# Reshaping a nanobody against a Fur family regulator

The starting design is a 117-residue nanobody set against a Fur family transcriptional regulator from Sphingobacterium, possibly a single domain of it. Nothing here is measured in an experiment: structures and binding effects alike are computed predictions.

Target sequence: MKVNDHTTLQVWIAQLRERGHIASKQRILIMQALFQQREIADMEDFWIALRQQHPVSWATFYNFIRLALKENWIKKETGTSNYTRYQILID

Starting nanobody: QLQLVESGGGLVQAGGSLRLSCTASGSAKMMGWFRQGPGKEREFVAVIKVRSGSTYYVDSVKGRFTISRDNAKNTLYLQMNSLKSEDTAVYYCAAFGEDDGLPVLYWGKGTRVTVSS

Predicted complex (target, then binder):
């Protein structure tokens, strides 16, 4: 993880806590992956790849994605292809 | 909205085989099998992407379990071979879907598999 990415990730984790959410180990791992990828091109492939590296349950992953959509940390891309894509808005 | 009906669970001796089935009322991008053993959290077992047929397994079942799908019948299968006592669990069919832009997971009611030693 790059130095600038580390600083921005810490700000994002602080926002998670400020909005009353628990920053669990699994949630932090998901946030790190999202921040590195900057995009979810395929939701299922993203989770499969993450699961190979970290013990992140699908339930925790899906619940965090739903939370991130509600908090406007990610958004569904407009006019996308056959597969829904998501863009990470944290900069 | 999406209904999933599992069947094929039962009691089997270690080393034996079982085939689980799940009939779906609609379509999804990915379907899979999850299981919940006594006192444990529900864990994934295997998933299949419906369009490509790509599969992914938890390490503990690789080489023993095979996930497959019959598109004409809209039916998902799990062939379980060389069963071990640690495979004892309630097995759930799952479908990975979307509702109004939000990811949604649909579950069956589960089918019990008991592996006796």
């Amino acid at each position: 993880m790059k130095v600038n990415d580390h600083t921005t990730l810490q700000v994002w984790i602080a926002q998670l806590r400020e909005r009353g959410h628990i920053a669990s180990k699994q949630r932090i791992l998901i946030m790190q992956a999202l921040f590195q990828q900057r995009e979810i091109a395929d939701m299922e492939d993203f989770w499969i790849a993450l699961r190979q590296q970290h013990p992140v349950s699908w339930a925790t992953f899906y619940n965090f994605i739903r939370l991130a959509l509600k908090e406007n940390w990610i958004k569904k891309e407009t006019g996308t292809s056959n597969y829904t894509r998501y863009q990470i808005l944290i900069d | 909205q999406l209904q999933l009906v599992e069947s094929g669970g039962g009691l089997v001796q270690a080393g034996g085989s079982l085939r689980l089935s799940c009939t779906a009322s609609g379509s999804a991008k990915m379907m899979g099998w999850f299981r919940q053993g006594p006192g444990k959290e529900r864990e994934f077992v295997a998933v299949i992407k419906v369009r490509s047929g790509s599969t992914y397994y938890v390490d503990s079942v690789k080489g023993r379990f095979t996930i497959s799908r019959d598109n004409a019948k809209n039916t998902l299968y799990l062939q379980m071979n060389s069963l071990k006592s640690e495979d004892t669990a309630v097995y759930y069919c799952a479908a990975f879907g979307e509702d109004d832009g939000l990811p949604v997971l649909y579950w069956g009611k589960g089918t019990r598999v008991t592996v006796s030693s």

Numbering runs sequentially along each chain, without an antibody scheme. Residues belong to the binder unless marked as the target's.

Phe34, Leu105 and Trp107 gather around target Trp58, while Phe96, Pro103 and Leu105 meet target Tyr62. Met30 lies against target Glu44 and Ile48. Among the charged groups, Lys29 pairs with target Asp42 and Glu44, Lys49 with target Asp42 and Asp45, and Glu98 with target Lys76. Each mutant is built from the best design so far, the incumbent, and compared with it.

## The loops facing target Tyr83, Glu44 and Tyr62

The first mutant, R51V with G101I, ranks lower than the start. Arg51 originally hydrogen-bonds to target Tyr83, and the Gly101 backbone to target Tyr86. The mutant cannot be placed reliably, so the fate of those bonds is unknown.

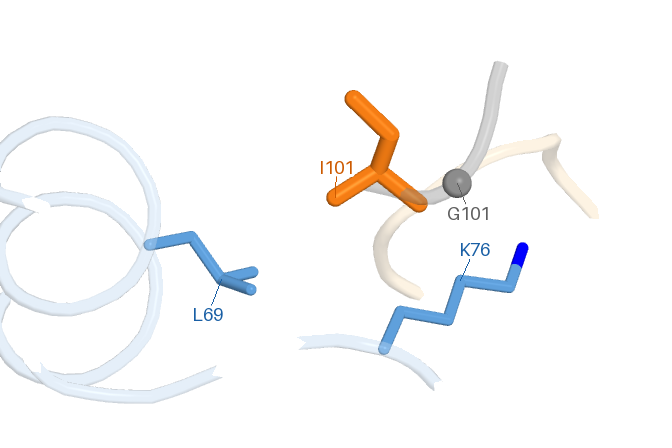
G101I near target Leu69 and Lys76, with the old residue gray, the new one orange and the target's residues blue. Each close-up shows one of several predicted models, with close polar atoms joined by dashes; a bond that most other predictions lack is treated as absent in the text.

With M30L and R51K, predicted binding is reduced. Both changes are conservative, keeping a hydrophobic side chain where Met30 packs and a positive charge where Arg51 meets target Tyr83. The pose is too uncertain to show why the pair fares poorly.

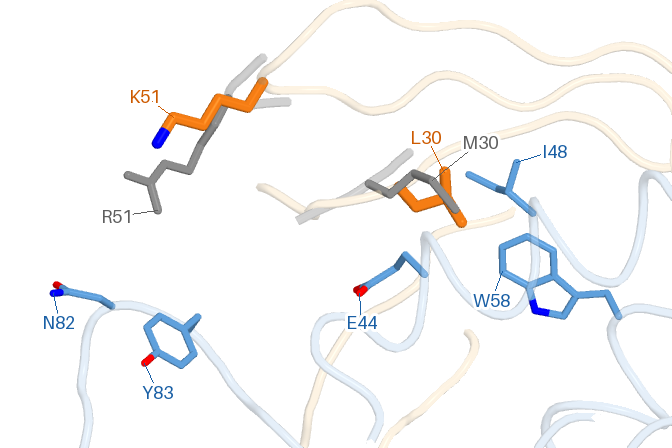
M30L and R51K with target Glu44, Ile48, Trp58 and Tyr83.

V104A with L105I leaves predicted binding essentially unchanged. Position 104 only grazes the target with either side chain. Ile105 keeps target Trp58 but loses target Tyr62, and Phe96 likewise moves its packing from that tyrosine to the tryptophan.

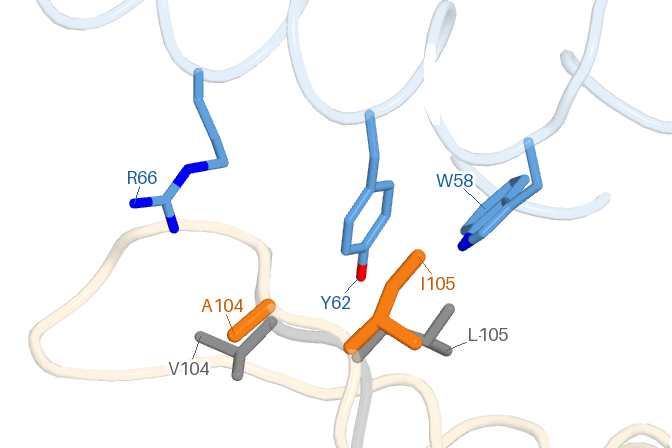
L105I and V104A beside target Trp58, Tyr62 and Arg66.

Combining M30N and P103F ranks far lower, and no dependable pose emerges. Asparagine puts a polar group at a packing position. Phenylalanine replaces a compact, rigid proline that fits against target Tyr62, Ile65 and Arg66. Either could disturb the fit.

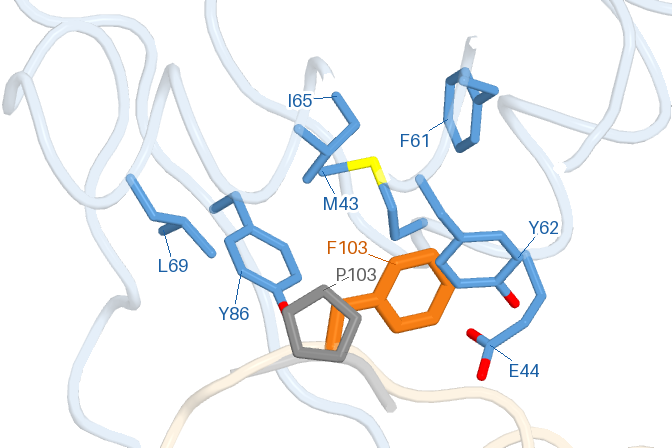
P103F among target Met43, Tyr62, Ile65 and Leu69.

With M30L, F96S and V104A, the modelled interaction gets much stronger, and this mutant becomes the incumbent. Leu30 keeps methionine's partners and adds target Trp47 and Trp58. Ser96 still meets target Glu44 and Tyr62, now hydrogen-bonding to the glutamate and touching target Trp58. Ala104 stays peripheral. Removing the bulky ring may let the hydrophobic surfaces settle together, though no change is isolated.

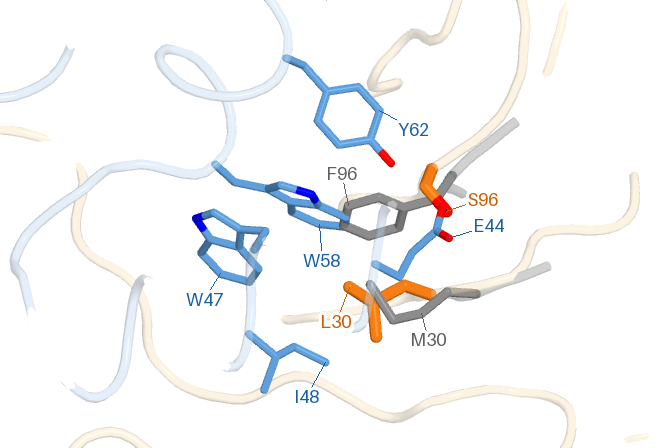
M30L and F96S against target Glu44, Trp47, Ile48, Trp58 and Tyr62.

The mutant R51G, S96R, A104D is far less likely to bind, by the model. Arg96 forms a salt bridge with target Glu44, but Lys29 loses its packing there and Leu30 leaves target Ile48. Positions 51 and 104 make little contact before or after. A new charge pair evidently does not guarantee a gain.

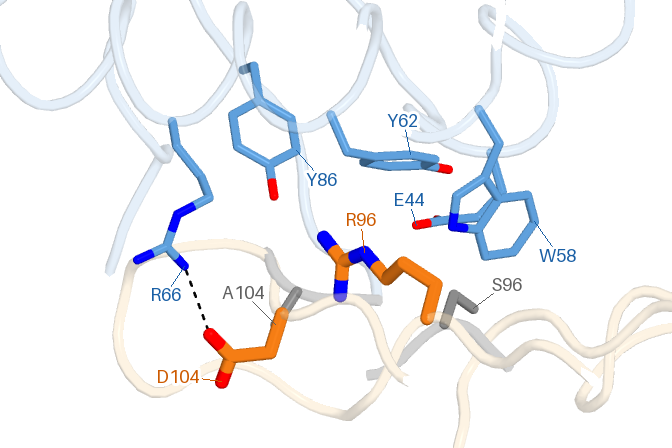
S96R and A104D with target Glu44, Trp58, Tyr62 and Arg66.

R51S, E98Y and A104V together reduce predicted binding. Tyr98 packs against target Met43 and Glu44 and hydrogen-bonds to the latter, but gives up the salt bridge to target Lys76. Since the other two positions hardly engage, that lost pairing is a plausible cause.

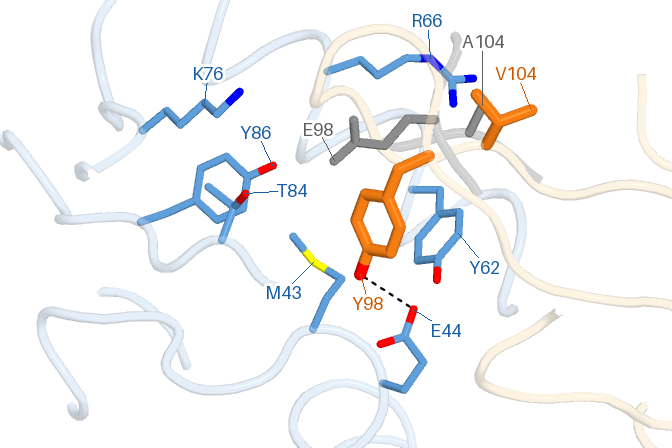
E98Y and A104V near target Met43, Glu44, Tyr62 and Lys76.

For R51P with L105R, the modelled interaction gets much weaker. Leu105 rests on target Trp58, Ala59 and Tyr62, whereas Arg105 finds no stable partner and the binder shifts. A charge probably suits this hydrophobic patch poorly, although Pro51 may also strain its loop.

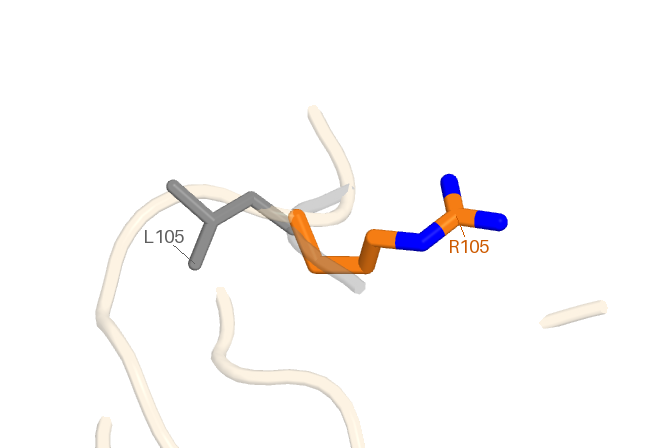
L105R, with the old binder laid onto the new pose.

Predicted binding is about the same after R51G and D99E. Gly51 drops a faint contact with target Asn82 and Tyr83, and either acid at 99 merely brushes target Arg66. In this incumbent, the binder's Arg51 appears dispensable.

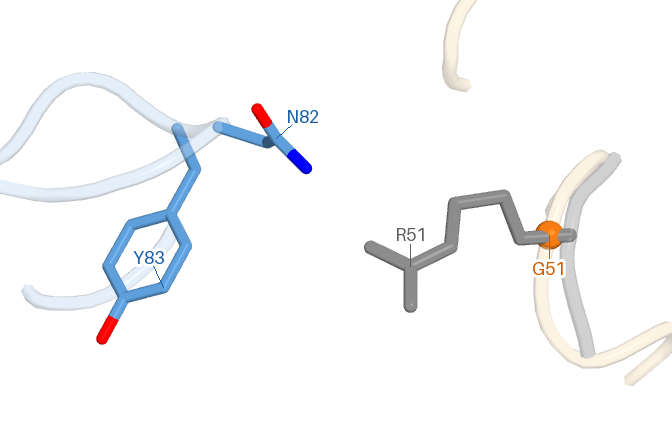
R51G beside target Asn82 and Tyr83.

S96A with L102I ranks lower. Alanine lacks the hydroxyl that bonds to target Glu44, and Ile102 keeps target Arg66 but no longer reaches target Leu69. Either loss could matter, despite a new hydrogen bond from Glu98 to target Thr84.

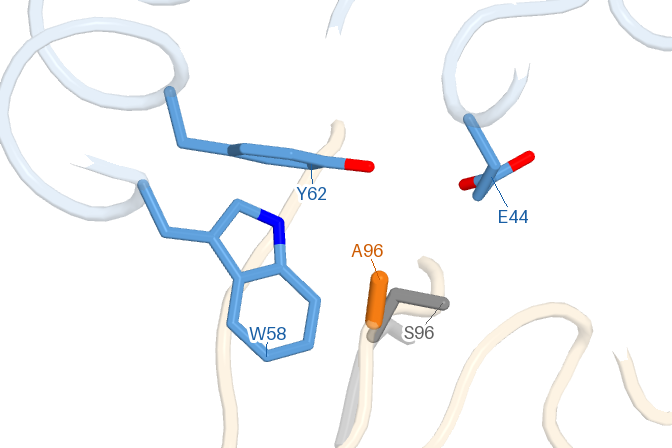
S96A with target Glu44, Trp58 and Tyr62.

## The target helix from Asp45 to Gln52

K49S with L105I improves predicted binding, and both changes are carried forward. Ser49 replaces a salt bridge to target Asp45 with a hydrogen bond. Nearby, Ser52 bonds to the same aspartate, Ser54 meets target Ile48, and the binder's Arg51 pairs with target Asp42, although Ser96 lets go of target Glu44. Ile105 keeps leucine's partners. The shorter residue at 49 may let its loop approach, but it is not tested alone.

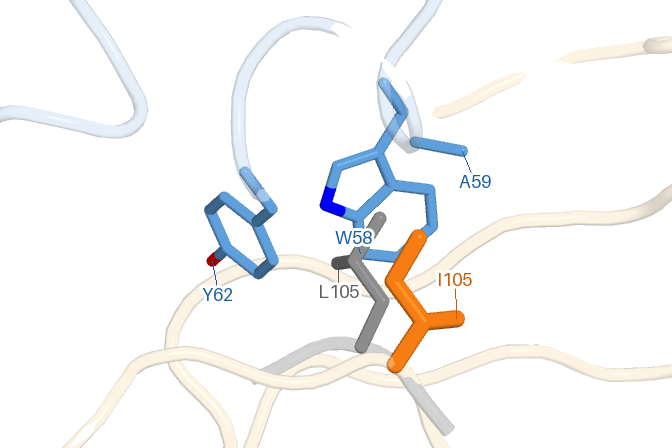
L105I against target Trp58, Ala59 and Tyr62.

The modelled interaction gets weaker with V47L and Y56S. Val47 touches target Trp47, Ile48 and Trp58, while leucine retains only the tryptophans. Ser56 loses tyrosine's hydrogen bond to target Arg51 and its packing along target Arg51 and Gln52. Together they seem to loosen the hold on this helix.

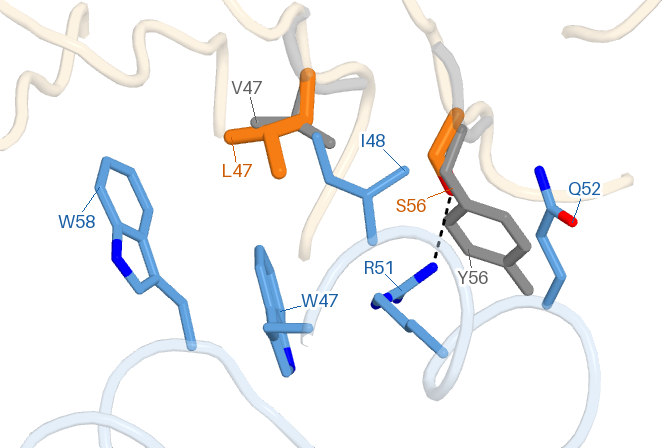
V47L and Y56S along target Trp47, Ile48, Arg51 and Gln52.

Changing the binder by I48Y and I105F makes it less likely to bind, by the model. Its position 48 goes from marginal contact to none that persists. Phe105 keeps only target Trp58, and Ser49 loses its bond to target Asp45, suggesting that the effects spread across the interface.

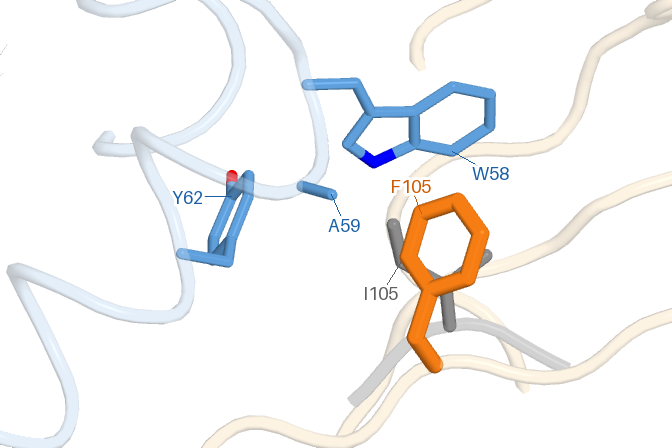
I105F beside target Trp58, Ala59 and Tyr62.

Y56P with A104V ranks about level with the incumbent, which stays. Pro56 trades target Arg51 and Gln52 for target Ile48, while Val104 remains at the fringe. New packing of Phe44 against target Trp47 and Arg51 may offset the missing tyrosine.

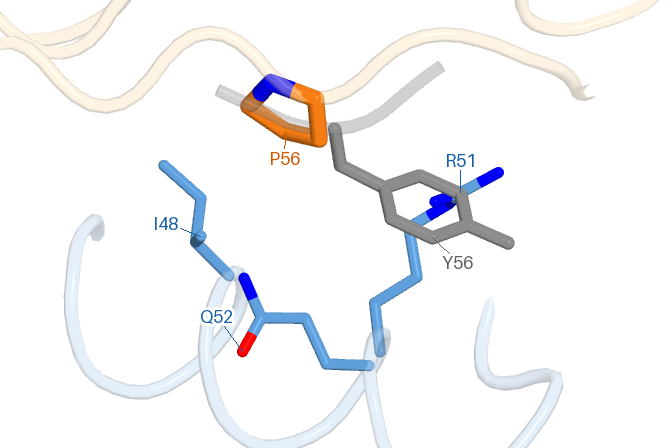
Y56P near target Ile48, Arg51 and Gln52.

Pairing V47L with S49G greatly reduces predicted binding. Leu47 again misses target Ile48. Glycine has no hydroxyl to offer target Asp45, and Ser52 loses its bond there too. This points to a role for the serine network, though Leu47 may share the blame.

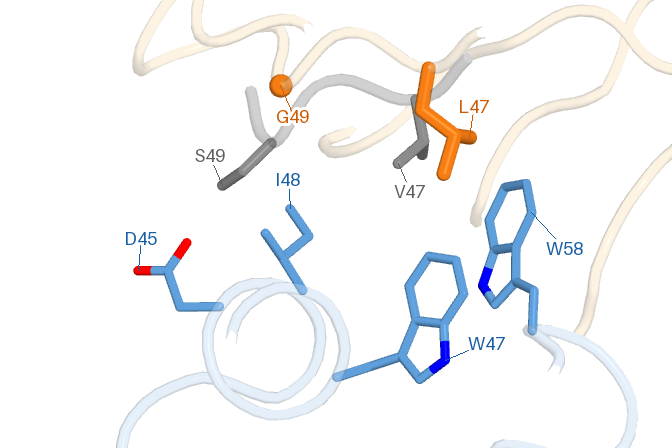
V47L and S49G with target Asp45, Trp47, Ile48 and Trp58.

## Target Trp58, Tyr62 and their surroundings

The mutant S54I, S96M, P103M ranks far lower. Each larger side chain adds a partner: target Asp45, Trp58 and Tyr86, respectively. Yet Leu102 loses target Leu69, Ile105 loses target Tyr62, and Thr55 loses its backbone bond to target Gln52. The extra bulk may push neighbours out of place.

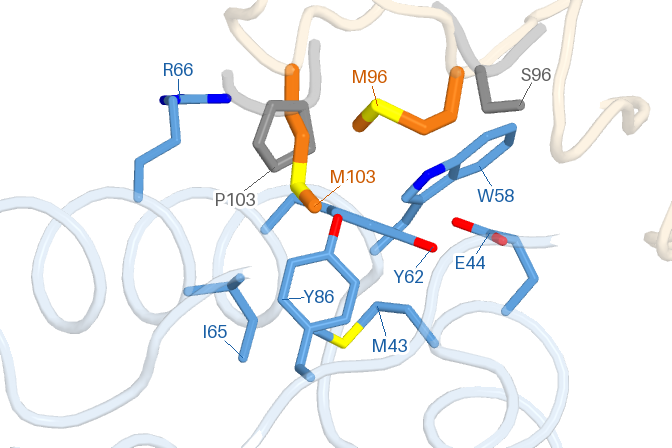
P103M and S96M among target Trp58, Tyr62, Ile65, Arg66 and Tyr86.

With M31V, V47Y and I105Y, the modelled interaction weakens. Val31 gains packing on target Glu44 and Trp58, and Tyr105 keeps isoleucine's partners. Tyr47 hydrogen-bonds to target Asp45 but leaves both target tryptophans, while Leu30 loses target Glu44 and Trp47. The new contacts apparently do not repay the disrupted packing.

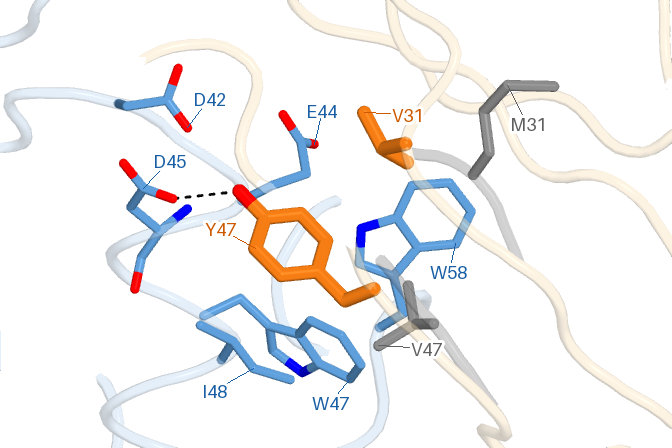
V47Y and M31V near target Glu44, Asp45, Trp47 and Trp58.

Y56N with I105F is much less likely to bind, by the model. Asn56 still touches target Arg51 but makes no hydrogen bond and misses target Gln52. Phe105 loses target Ala59, and Leu102 and Pro103 also shed packing. Both regions may contribute to the drop.

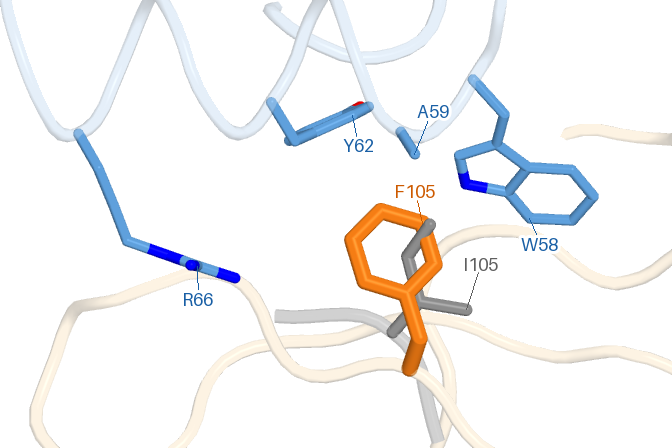
I105F with target Trp58, Ala59, Tyr62 and Arg66.

S49K, R51K and I105L together rank lower. Lys49 regains its salt bridge to target Asp45, but Ser52, Ser54 and Thr55 lose contacts, and Lys51 does not keep arginine's pairing with target Asp42. Leu105 meets the same residues as isoleucine. This fits the idea that a long side chain at 49 holds the loop away.

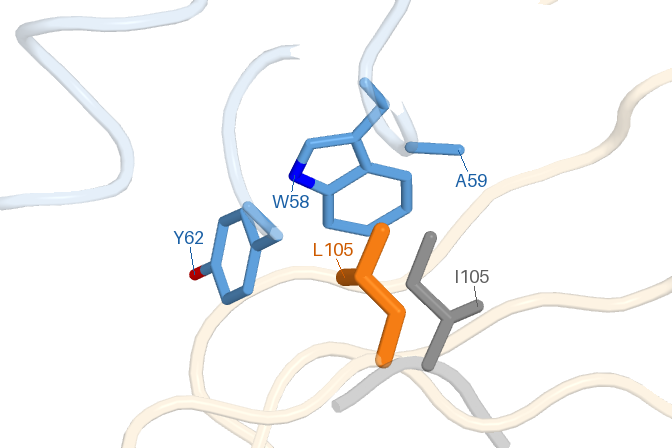
I105L against target Trp58, Ala59 and Tyr62.

## The whole interface

The best design carries M30L, K49S, F96S, V104A and L105I. It ranks far higher than the start, and its interface is predicted with confidence.

Final nanobody: QLQLVESGGGLVQAGGSLRLSCTASGSAKLMGWFRQGPGKEREFVAVISVRSGSTYYVDSVKGRFTISRDNAKNTLYLQMNSLKSEDTAVYYCAASGEDDGLPAIYWGKGTRVTVSS

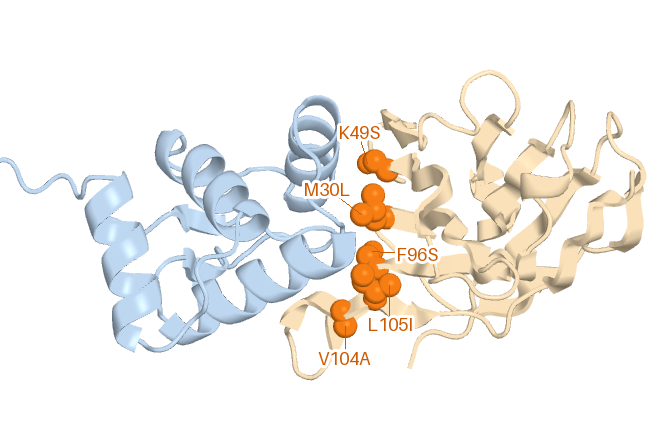
The final complex, with the target pale blue, the binder pale orange and side chains that differ from the start as orange spheres.

The predictions favor a centre of medium-sized aliphatic side chains: Leu30 and Val47 against target Trp47, Ile48 and Trp58, and isoleucine or leucine at 105 against target Trp58, Ala59 and Tyr62. Leu102 and Pro103 extend that surface toward target Ile65, Arg66 and Leu69.

Around it, they favor small serines at 49 and 96, with Ser49 and Ser52 bonding to target Asp45. Arg51 and Glu98 supply charges complementary to target Asp42 and Lys76. Position 104 appears to accept alanine or valine, and 56 tyrosine or proline.

Mutants with long side chains at 96, larger residues at 47 or 103, small polar residues at 56, glycine at 49, or arginine or an aromatic ring at 105 all rank below their incumbents. Those changes always come with others, so each warning is an inference. Overall, the predictions favor side chains that fit without costing their neighbours contacts.